Scientist: The target is a DUF2867 domain-containing protein from Actinomycetota. Its site is mostly a surface of beta strands, including one near the N-terminus, and the binder is a nanobody.

Target sequence: MEQLSYIDEHVIRIDAPPSRVWDGLRHYVDGFLRSAEHNALGFLLGARPRAGFAIGGVDPEMQLTLTGQHRFSRYELVFELAEARDGGTQLRAQTYADFPGLRGRIYRALVIGTRGHVVATNHILHSVKRQIVGKH

Starting nanobody: QVQLVESGGGLVQPGGSLRLSCVASGFTISNYLINWFRQAPGKEREFVAGVRGGGSTTYYADSVKGRFTVSRDDAKNTVYLQMNSLKPEDTGVYYCKRPGDSDDLYLWGQGTQVTVSS

Predicted complex (target, then binder):
């Protein structure tokens, strides 16, 4: 029914078991959603929800799906956890989005074509890692 | 044994159609995002399509959007990839993958070969 395009994915490894990575991811996302409610850019883009994302699906210790839309795009950000061979966790972020119309295609070129989403996605992944393994 | 087994590949002319099946055993697919990937000789594996648990949300690579349809049948524990308007660039080995699998575990089975050639 709903159909989105695959954009890309990024992965990092975190030296912690999936249960700890899951807790860190949930903690980060909950904080992010609270702080983003007042984001002026999201407001100007007409983001729904206002925070830019809502939790769209939860499979504990395996997958967390965030969904959202604004006037130029409908999108999902899917986090997958996988146990690595060495006992750590691979945290993968997958980006799916639709960019309807000419305005959507222009917006896609400005955001995806300039790799702005890559910077944002990697920031999220590394922020989650920092919360779990600390600043040592 | 947890596994996904791909089938339905074959030789087809450009513009033709094929339907691939991915049968799961050792687990139930009902809560998983199941993805299809493909790999042509000398190229990296690339994402093709995926279907989220609950059945309503589907995802496609731009190169196949509008031509391929992914679906699931939870009662048969199976995911399908309907491939229409096939092109030579669609040639490759098609794999399905369960989310949460580590790439290091090589849970990519043997796959099913799709060849689009006149």
């Amino acid at each position: 029914m709903e159909q989105l395009s695959y954009i890309d994915e990024h992965v990092i490894r975190i030296d912690a078991p999936p249960s700890r990575v899951w807790d860190g991811l949930r903690h980060y996302v909950d904080g992010f959603l609270r702080s983003a409610e007042h984001n002026a850019l999201g407001f100007l883009l007409g983001a729904r929800p206002r925070a830019g994302f809502a939790i769209g699906g939860v499979d504990p210790e395996m997958q967390l799906t965030l969904t959202g839309q604004h006037r130029f795009s409908r999108y999902e950000l899917v986090f997958e956890l996988a146990e690595a061979r060495d006992g750590g966790t691979q945290l993968r972020a997958q980006t799916y989005a639709d960019f309807p119309g000419l305005r959507g295609r222009i917006y896609r070129a400005l955001v995806i074509g300039t790799r702005g989403h890559v910077v944002a996605t990697n920031h999220i992944l590394h922020s989650v890692k920092r919360q779990i393994v600390g600043k040592h | 044994q947890v596994q996904l087994v791909e089938s339905g590949g074959g030789l087809v002319q450009p513009g033709g159609s094929l339907r691939l099946s991915c049968v799961a055993s050792g687990f139930t697919i009902s809560n998983y995002l199941i993805n299809w990937f493909r790999q042509a000789p000398g190229k990296e594996r690339e994402f093709v399509a995926g279907v989220r648990g609950g059945g309503s949300t589907t995802y496609y690579a731009d190169s196949v959007k509008g031509r391929f349809t992914v679906s699931r049948d939870d009662a048969k524990n199976t995911v399908y990839l309907q491939m229409n308007s096939l092109k030579p660039e669609d040639t490759g080995v098609y794999y399905c993958k369960r989310p949460g699998d580590s790439d290091d575990l090589y849970l990519w089975g043997q796959g099913t070969q799709v060849t689009v050639s006149s």

Colleague: All structures and effects on binding here are computed rather than measured, reflecting how a structure prediction model judges the interface. Numbering runs sequentially along each chain and follows no antibody scheme.

Scientist: The first step changes the binder's T to S at position 57, Y to M at 59 and D to F at 101. What do the original residues touch, and what happens?

Colleague: In CDR2, T57 grazes target E2 and E76, while Y59 packs against target L4, E76 and Y96 and hydrogen-bonds to E76. In CDR3, D101 brushes target A82. Predicted binding is reduced, so the starting design remains the current lead. The variant has no reliable placement, and no single substitution can be blamed.

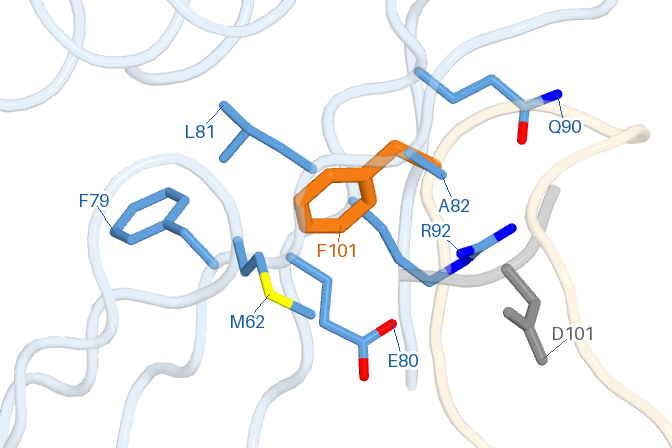
D to F at 101 overlaid on the earlier pose, with the old side chain gray, the new one orange and target residues, including L81 and A82, blue. In every panel, a dashed line is a polar contact in that particular model; some don't hold up in repeat predictions, and the text doesn't count them.

Scientist: What about Y to L at position 32, in CDR1?

Colleague: The tyrosine rests against target M62. Predicted binding is greatly improved, and this becomes the current lead. L32 packs against target D59. The smaller side chain may let CDR1 settle more comfortably on this edge of the site.

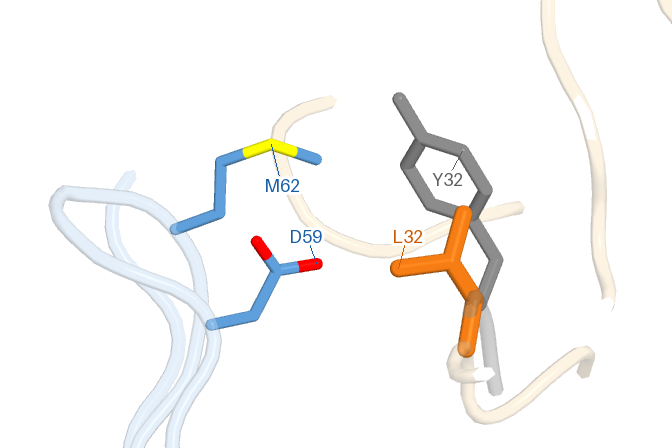
Y to L at 32, beside target D59 and M62.

Scientist: Next come N to T at position 31, T to S at 57 and D to G at 101.

Colleague: N31 has no stable contact, T57 now lies against target L4, and D101 skims target A82. Predicted binding is improved, and all three are carried forward. T31 hydrogen-bonds to target D59 and S57 to target E76, while G101 grazes target E83.

Elsewhere, binder R52 gains contacts with target G56 and T65, binder S56 trades packing on target M1 for a backbone bond with E2, and binder Y106 leaves target R85. Hydroxyls suit acidic partners, which may explain the gain, though this step cannot divide the credit.

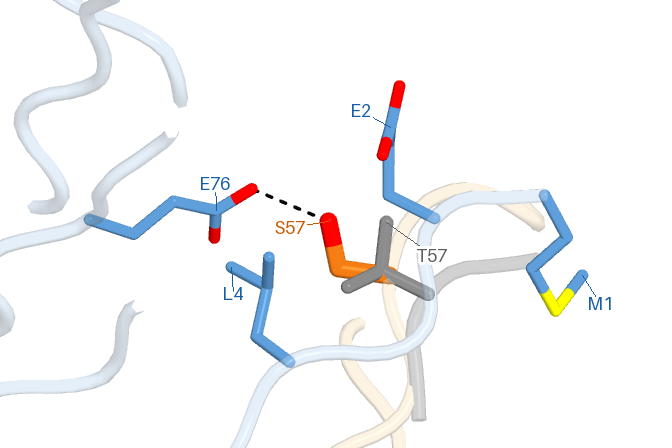
T to S at 57, with target M1, E2, L4 and E76.

Scientist: And T back to N at position 31, where threonine hydrogen-bonds to target D59?

Colleague: That reduces predicted binding, so T31 stays. Asparagine makes only a glancing contact with target Q63. Because this substitution comes alone, it suggests that threonine's bond to D59 contributes.

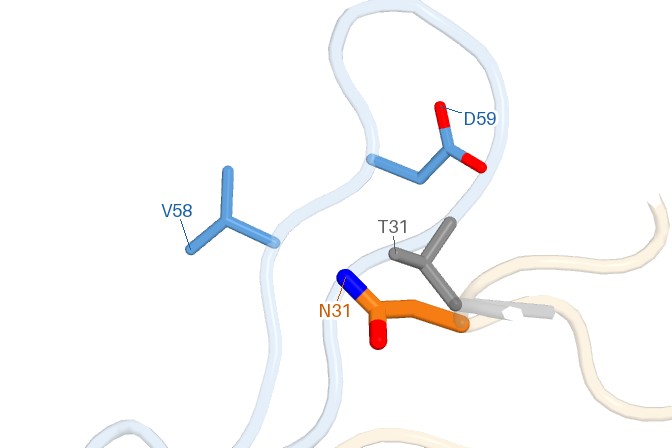
T to N at 31, near target V58 and D59.

Scientist: What does L to N at position 33 do?

Colleague: This CDR1 leucine sits against target V78. Predicted binding is improved, and N33 joins the current lead. It packs against target Q63 and hydrogen-bonds to it through both backbone and side chain. An amide can donate and accept hydrogen bonds, so it probably suits that glutamine. Meanwhile, binder R52 shifts its packing from target T65 to G56, and binder S56 loses its backbone bond with target E2.

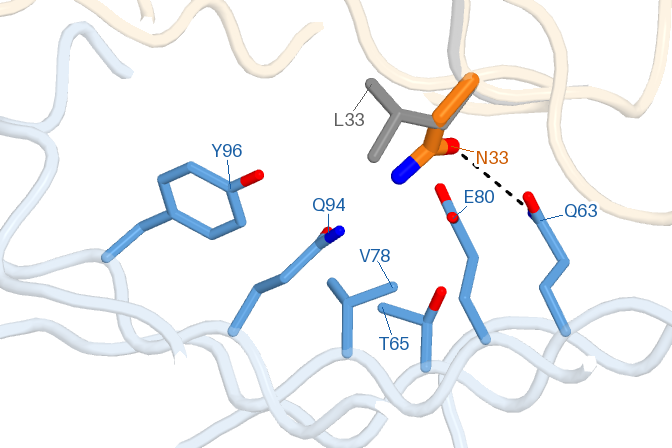
L to N at 33, with target residues including Q63, V78 and E80.

Scientist: Take Y to S at position 59, S to D at 102 and D to N at 103.

Colleague: Y59 lies among target L4, E76 and Y96. In CDR3, S102 brushes target E83, and D103 skims target A82, E83 and Q90. Predicted binding is sharply reduced, and the current lead stands. No trustworthy pose emerges. Losing the tyrosine is the likeliest cause, since the other two residues hardly engage the target.

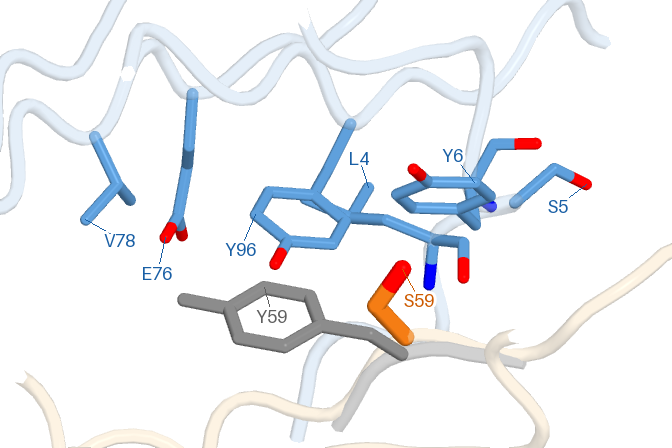
Y to S at 59 overlaid on the earlier pose, near target L4, E76 and Y96.

Scientist: And Y to S at position 59 alone, replacing that same packing and the hydrogen bond to target E76?

Colleague: Predicted binding is again greatly reduced, with no dependable pose, so this substitution is enough by itself. Serine keeps a hydroxyl, but is probably too short to reach E76 or fill the ring's space.

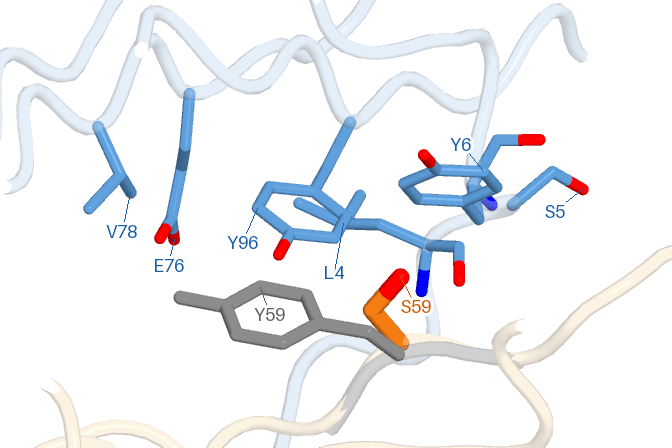
The lone Y to S at 59 on the earlier pose, with target L4, E76, V78 and Y96.

Scientist: How about L to M at position 32, S to E at 56 and Y to S at 59?

Colleague: L32 now contacts target D59 and M62, S56 rests on target M1, and Y59 has its usual partners. The set strongly reduces predicted binding and leaves the placement uncertain. S59 could account for that, so we learn only that the other two do not rescue it.

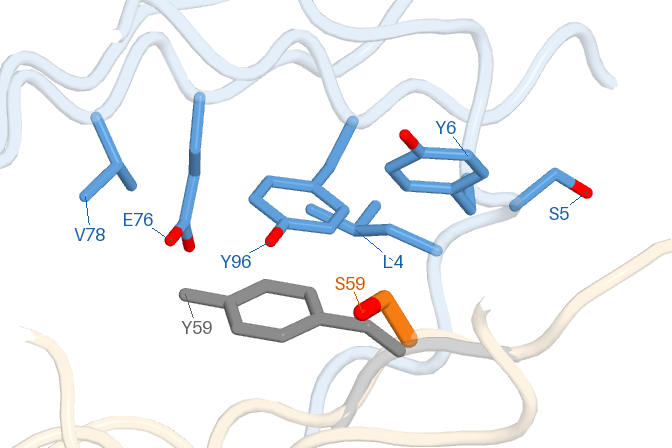
Y to S at 59 from this combination, laid onto the earlier pose beside target L4, E76 and Y96.

Scientist: Another step has N to P at position 35, G to T at 100 and D to W at 104.

Colleague: N35 lightly touches target E80, Q94 and Y96, G100 forms a backbone hydrogen bond with target L81, and D104 grazes target R85. Predicted binding is greatly reduced, and none is kept.

P35 has no lasting contact, T100 makes only faint ones without the backbone bond, and W104 merely skims target A82 and E83. Binder N33 also loses packing and a hydrogen bond with target Q63, while binder R52 repacks. Glycine may allow a backbone shape that threonine resists, and proline may disturb the nanobody's own strand, but these effects are not separated.

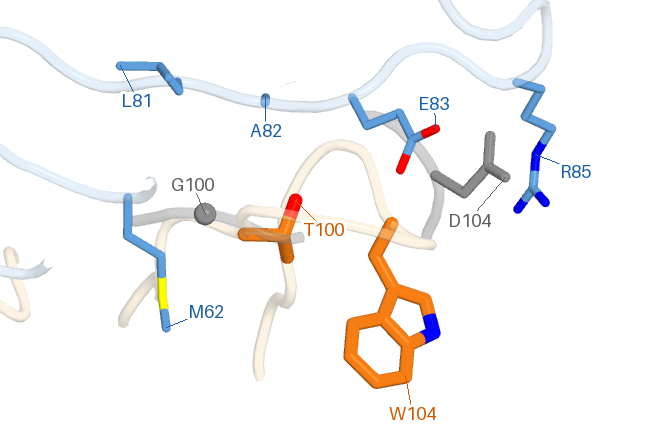
G to T at 100 and D to W at 104, with target M62, L81, A82, E83 and R85.

Scientist: What happens with S to Y at position 56, S to D at 57 and P to K at 99?

Colleague: S56 touches target M1, S57 hydrogen-bonds to target E76, and P99 packs against target Q63 and E80. There is a large reduction in predicted binding, so the current lead holds. With no reliable pose, explanations are tentative: aspartate may repel E76, or CDR3 may need proline's rigidity.

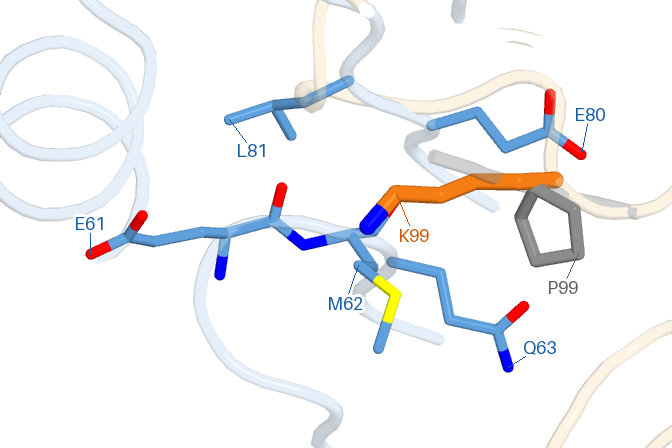
P to K at 99 overlaid on the earlier pose, near target M62, Q63 and E80.

Scientist: Now R to S at position 52, in CDR2?

Colleague: The arginine forms a salt bridge with target E76, packs against target G56 and hydrogen-bonds to its backbone. Predicted binding is essentially unchanged, and the current lead keeps R52. Serine makes no steady contact, while binder S56 regains its backbone bond with target E2. That may compensate, or the arginine's contacts may be worth less than they appear.

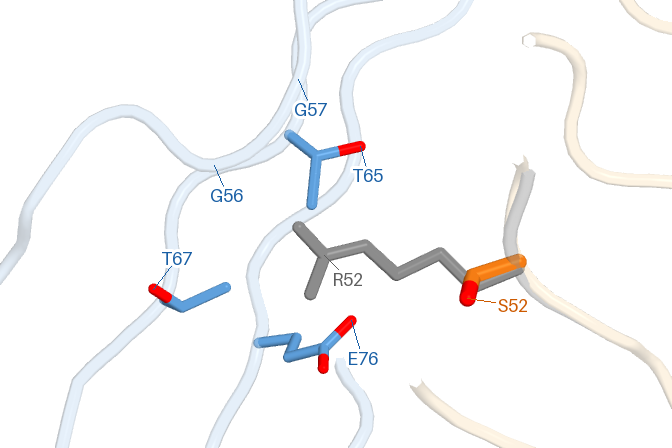
R to S at 52, with target residues including G56, T65 and E76.

Scientist: And D to E at position 104, where aspartate just brushes target R85?

Colleague: Predicted binding stays about the same, so D104 remains. Glutamate grazes target E83 and Q90, and binder L105 comes to rest on R85. Keeping the charge at such a peripheral position probably alters little.

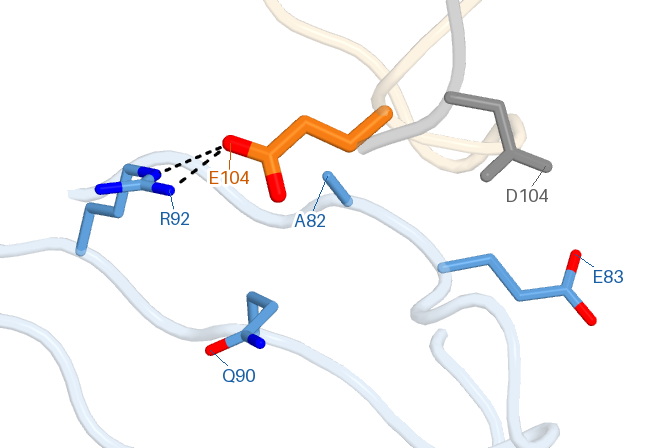
D to E at 104, with the old binder laid onto the new pose near target A82, E83, Q90 and R92.

Scientist: What about Y to F at position 59?

Colleague: The tyrosine packs against target L4, E76 and Y96 and hydrogen-bonds to E76. Predicted binding is greatly reduced, and Y59 stays. The variant cannot be placed with confidence. Phenylalanine keeps the ring and lacks only the hydroxyl, which suggests that the bond to E76 is central, perhaps because it satisfies a carboxylate that the ring partly shields from water.

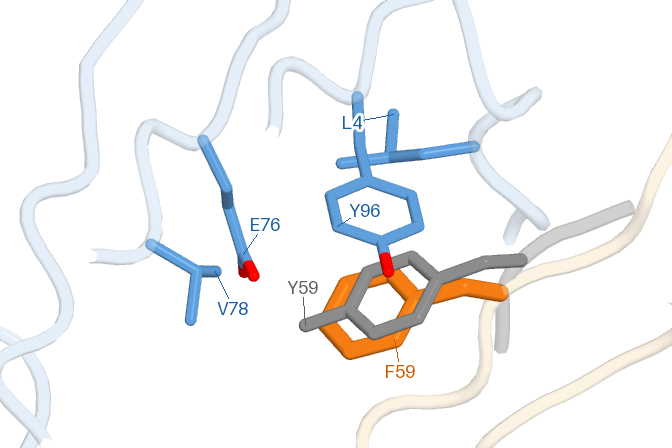
Y to F at 59, among target L4, E76, V78 and Y96.

Scientist: Then S to Q at position 56, where serine lies against target M1?

Colleague: This leaves predicted binding roughly unchanged and is not carried forward. Glutamine keeps the M1 contact and adds a backbone hydrogen bond with target E2. That bond comes and goes between variants without tracking the outcome, so it seems to matter little.

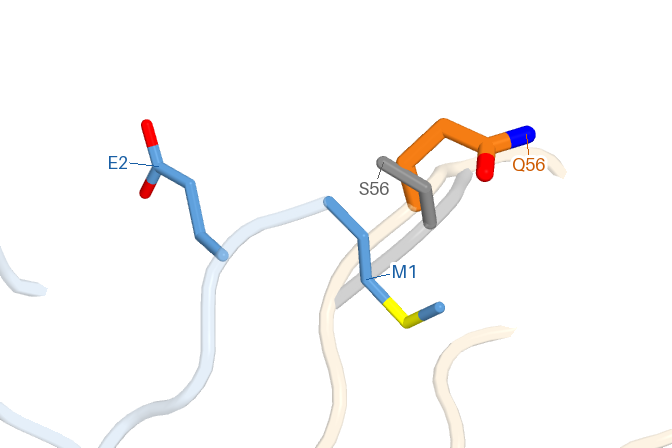
S to Q at 56, beside target M1 and E2.

Scientist: Consider L to F at position 32, S to W at 56 and Y to I at 59.

Colleague: L32 sits against target D59 and M62, S56 against target M1, and Y59 against target L4, E76 and Y96. Predicted binding is heavily reduced, with no credible pose, and the set is dropped. Isoleucine cannot supply tyrosine's hydrogen bond, a likely cause, although the two bulkier aromatics could also interfere.

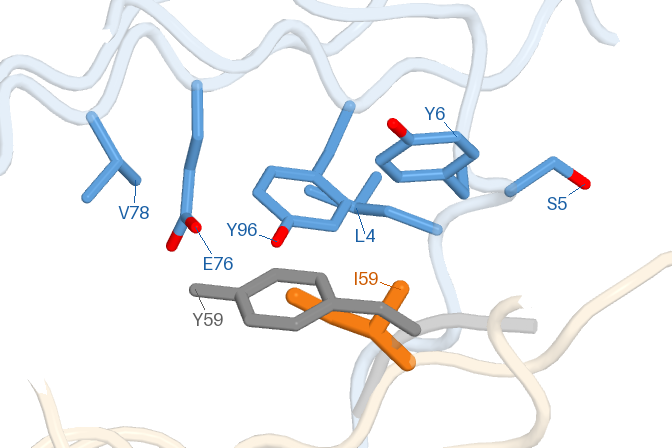
Y to I at 59 overlaid on the earlier pose, near target L4, E76 and Y96.

Scientist: What comes of D to Y at position 103?

Colleague: The aspartate has only light contacts with target A82, E83 and Q90. Predicted binding is about level with the current lead, which stays. Y103 forms a backbone hydrogen bond with target E83 and packs against R85. The contacts do not explain why these additions bring no gain.

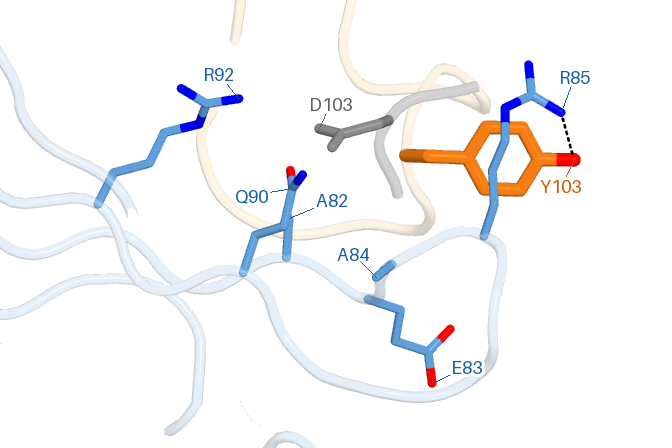
D to Y at 103, with target residues including A82, E83 and R85.

Scientist: And D to H at position 103, starting from those same light contacts?

Colleague: Again predicted binding is effectively unchanged, and D103 is retained. Histidine only grazes target E83. Three quite different side chains fare alike, so this position appears tolerant.

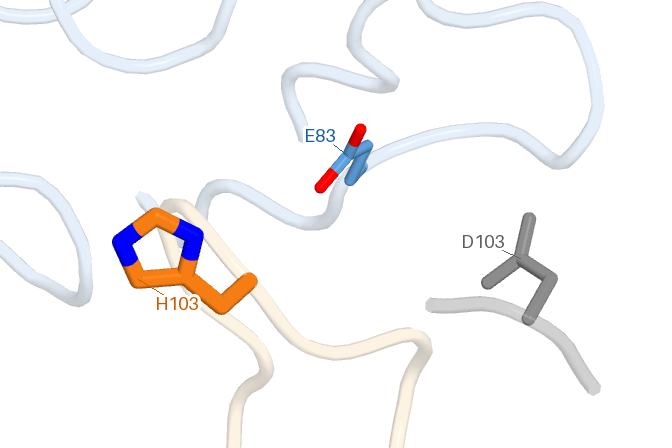
D to H at 103, with the old binder laid onto the new pose beside target E83.

Scientist: What about N to K at position 35, T to H at 58 and Y to G at 59?

Colleague: N35 skims target E80, Q94 and Y96, T58 pairs its backbone with target E2 and L4, and Y59 engages target L4, E76 and Y96. Predicted binding is greatly reduced, so none is adopted, and the pose is unresolved. Glycine removes both ring and hydroxyl, which probably suffices; the effects of the other two remain unknown.

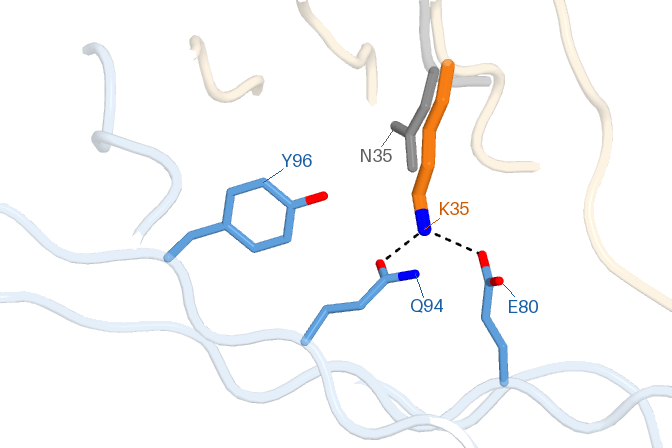
N to K at 35, near target E80, Q94 and Y96.

Scientist: Which design comes out best overall?

Colleague: The one with N to T at position 31, Y to L at 32, L to N at 33, T to S at 57 and D to G at 101. Its predicted binding is greatly improved over the start, and its interface is modelled with confidence.

Final nanobody: QVQLVESGGGLVQPGGSLRLSCVASGFTISTLNINWFRQAPGKEREFVAGVRGGGSSTYYADSVKGRFTVSRDDAKNTVYLQMNSLKPEDTGVYYCKRPGGSDDLYLWGQGTQVTVSS

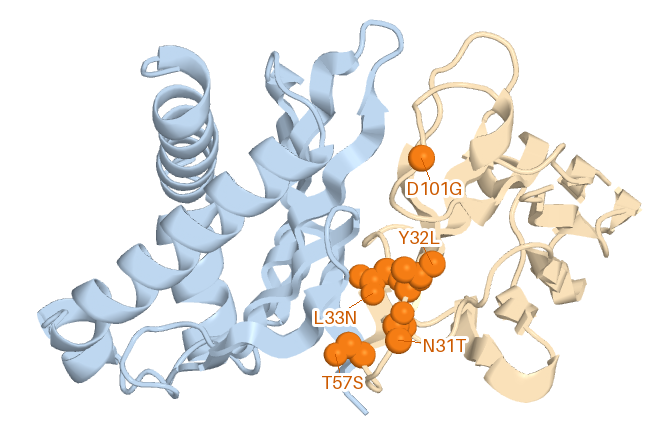
The whole final complex, with the target pale blue, the binder pale orange and side chains that differ from the start as orange spheres.

Scientist: So what does this target want from a binder?

Colleague: Above all, the predictions favor tyrosine at binder position 59, with its ring against target L4 and Y96 and its hydroxyl bonded to E76. Flanking it, binder T58 and Y60 pair their backbones with the target's N-terminal strand, and binder S57 offers E76 another hydroxyl.

In CDR1, they favor threonine at 31 to bond with target D59, leucine at 32 against target D59 and M62, and asparagine at 33 facing target Q63. In CDR3, the favored design has P99 against target Q63 and E80, followed by glycines whose backbones bond with target L81 and E83, though none of these is varied alone.

The framework adds modelled contacts that no step tests: binder F47 lies on target Y6 and Y96, while binder D62 and K65 form salt bridges with target R108 and D98, respectively.

The single substitutions at binder positions 52, 56, 103 and 104 make little predicted difference, even when they add contacts. The predictions argue against replacing Y59, even with phenylalanine, and more tentatively against proline at 35, an acid at 57, or disturbing P99 and G100.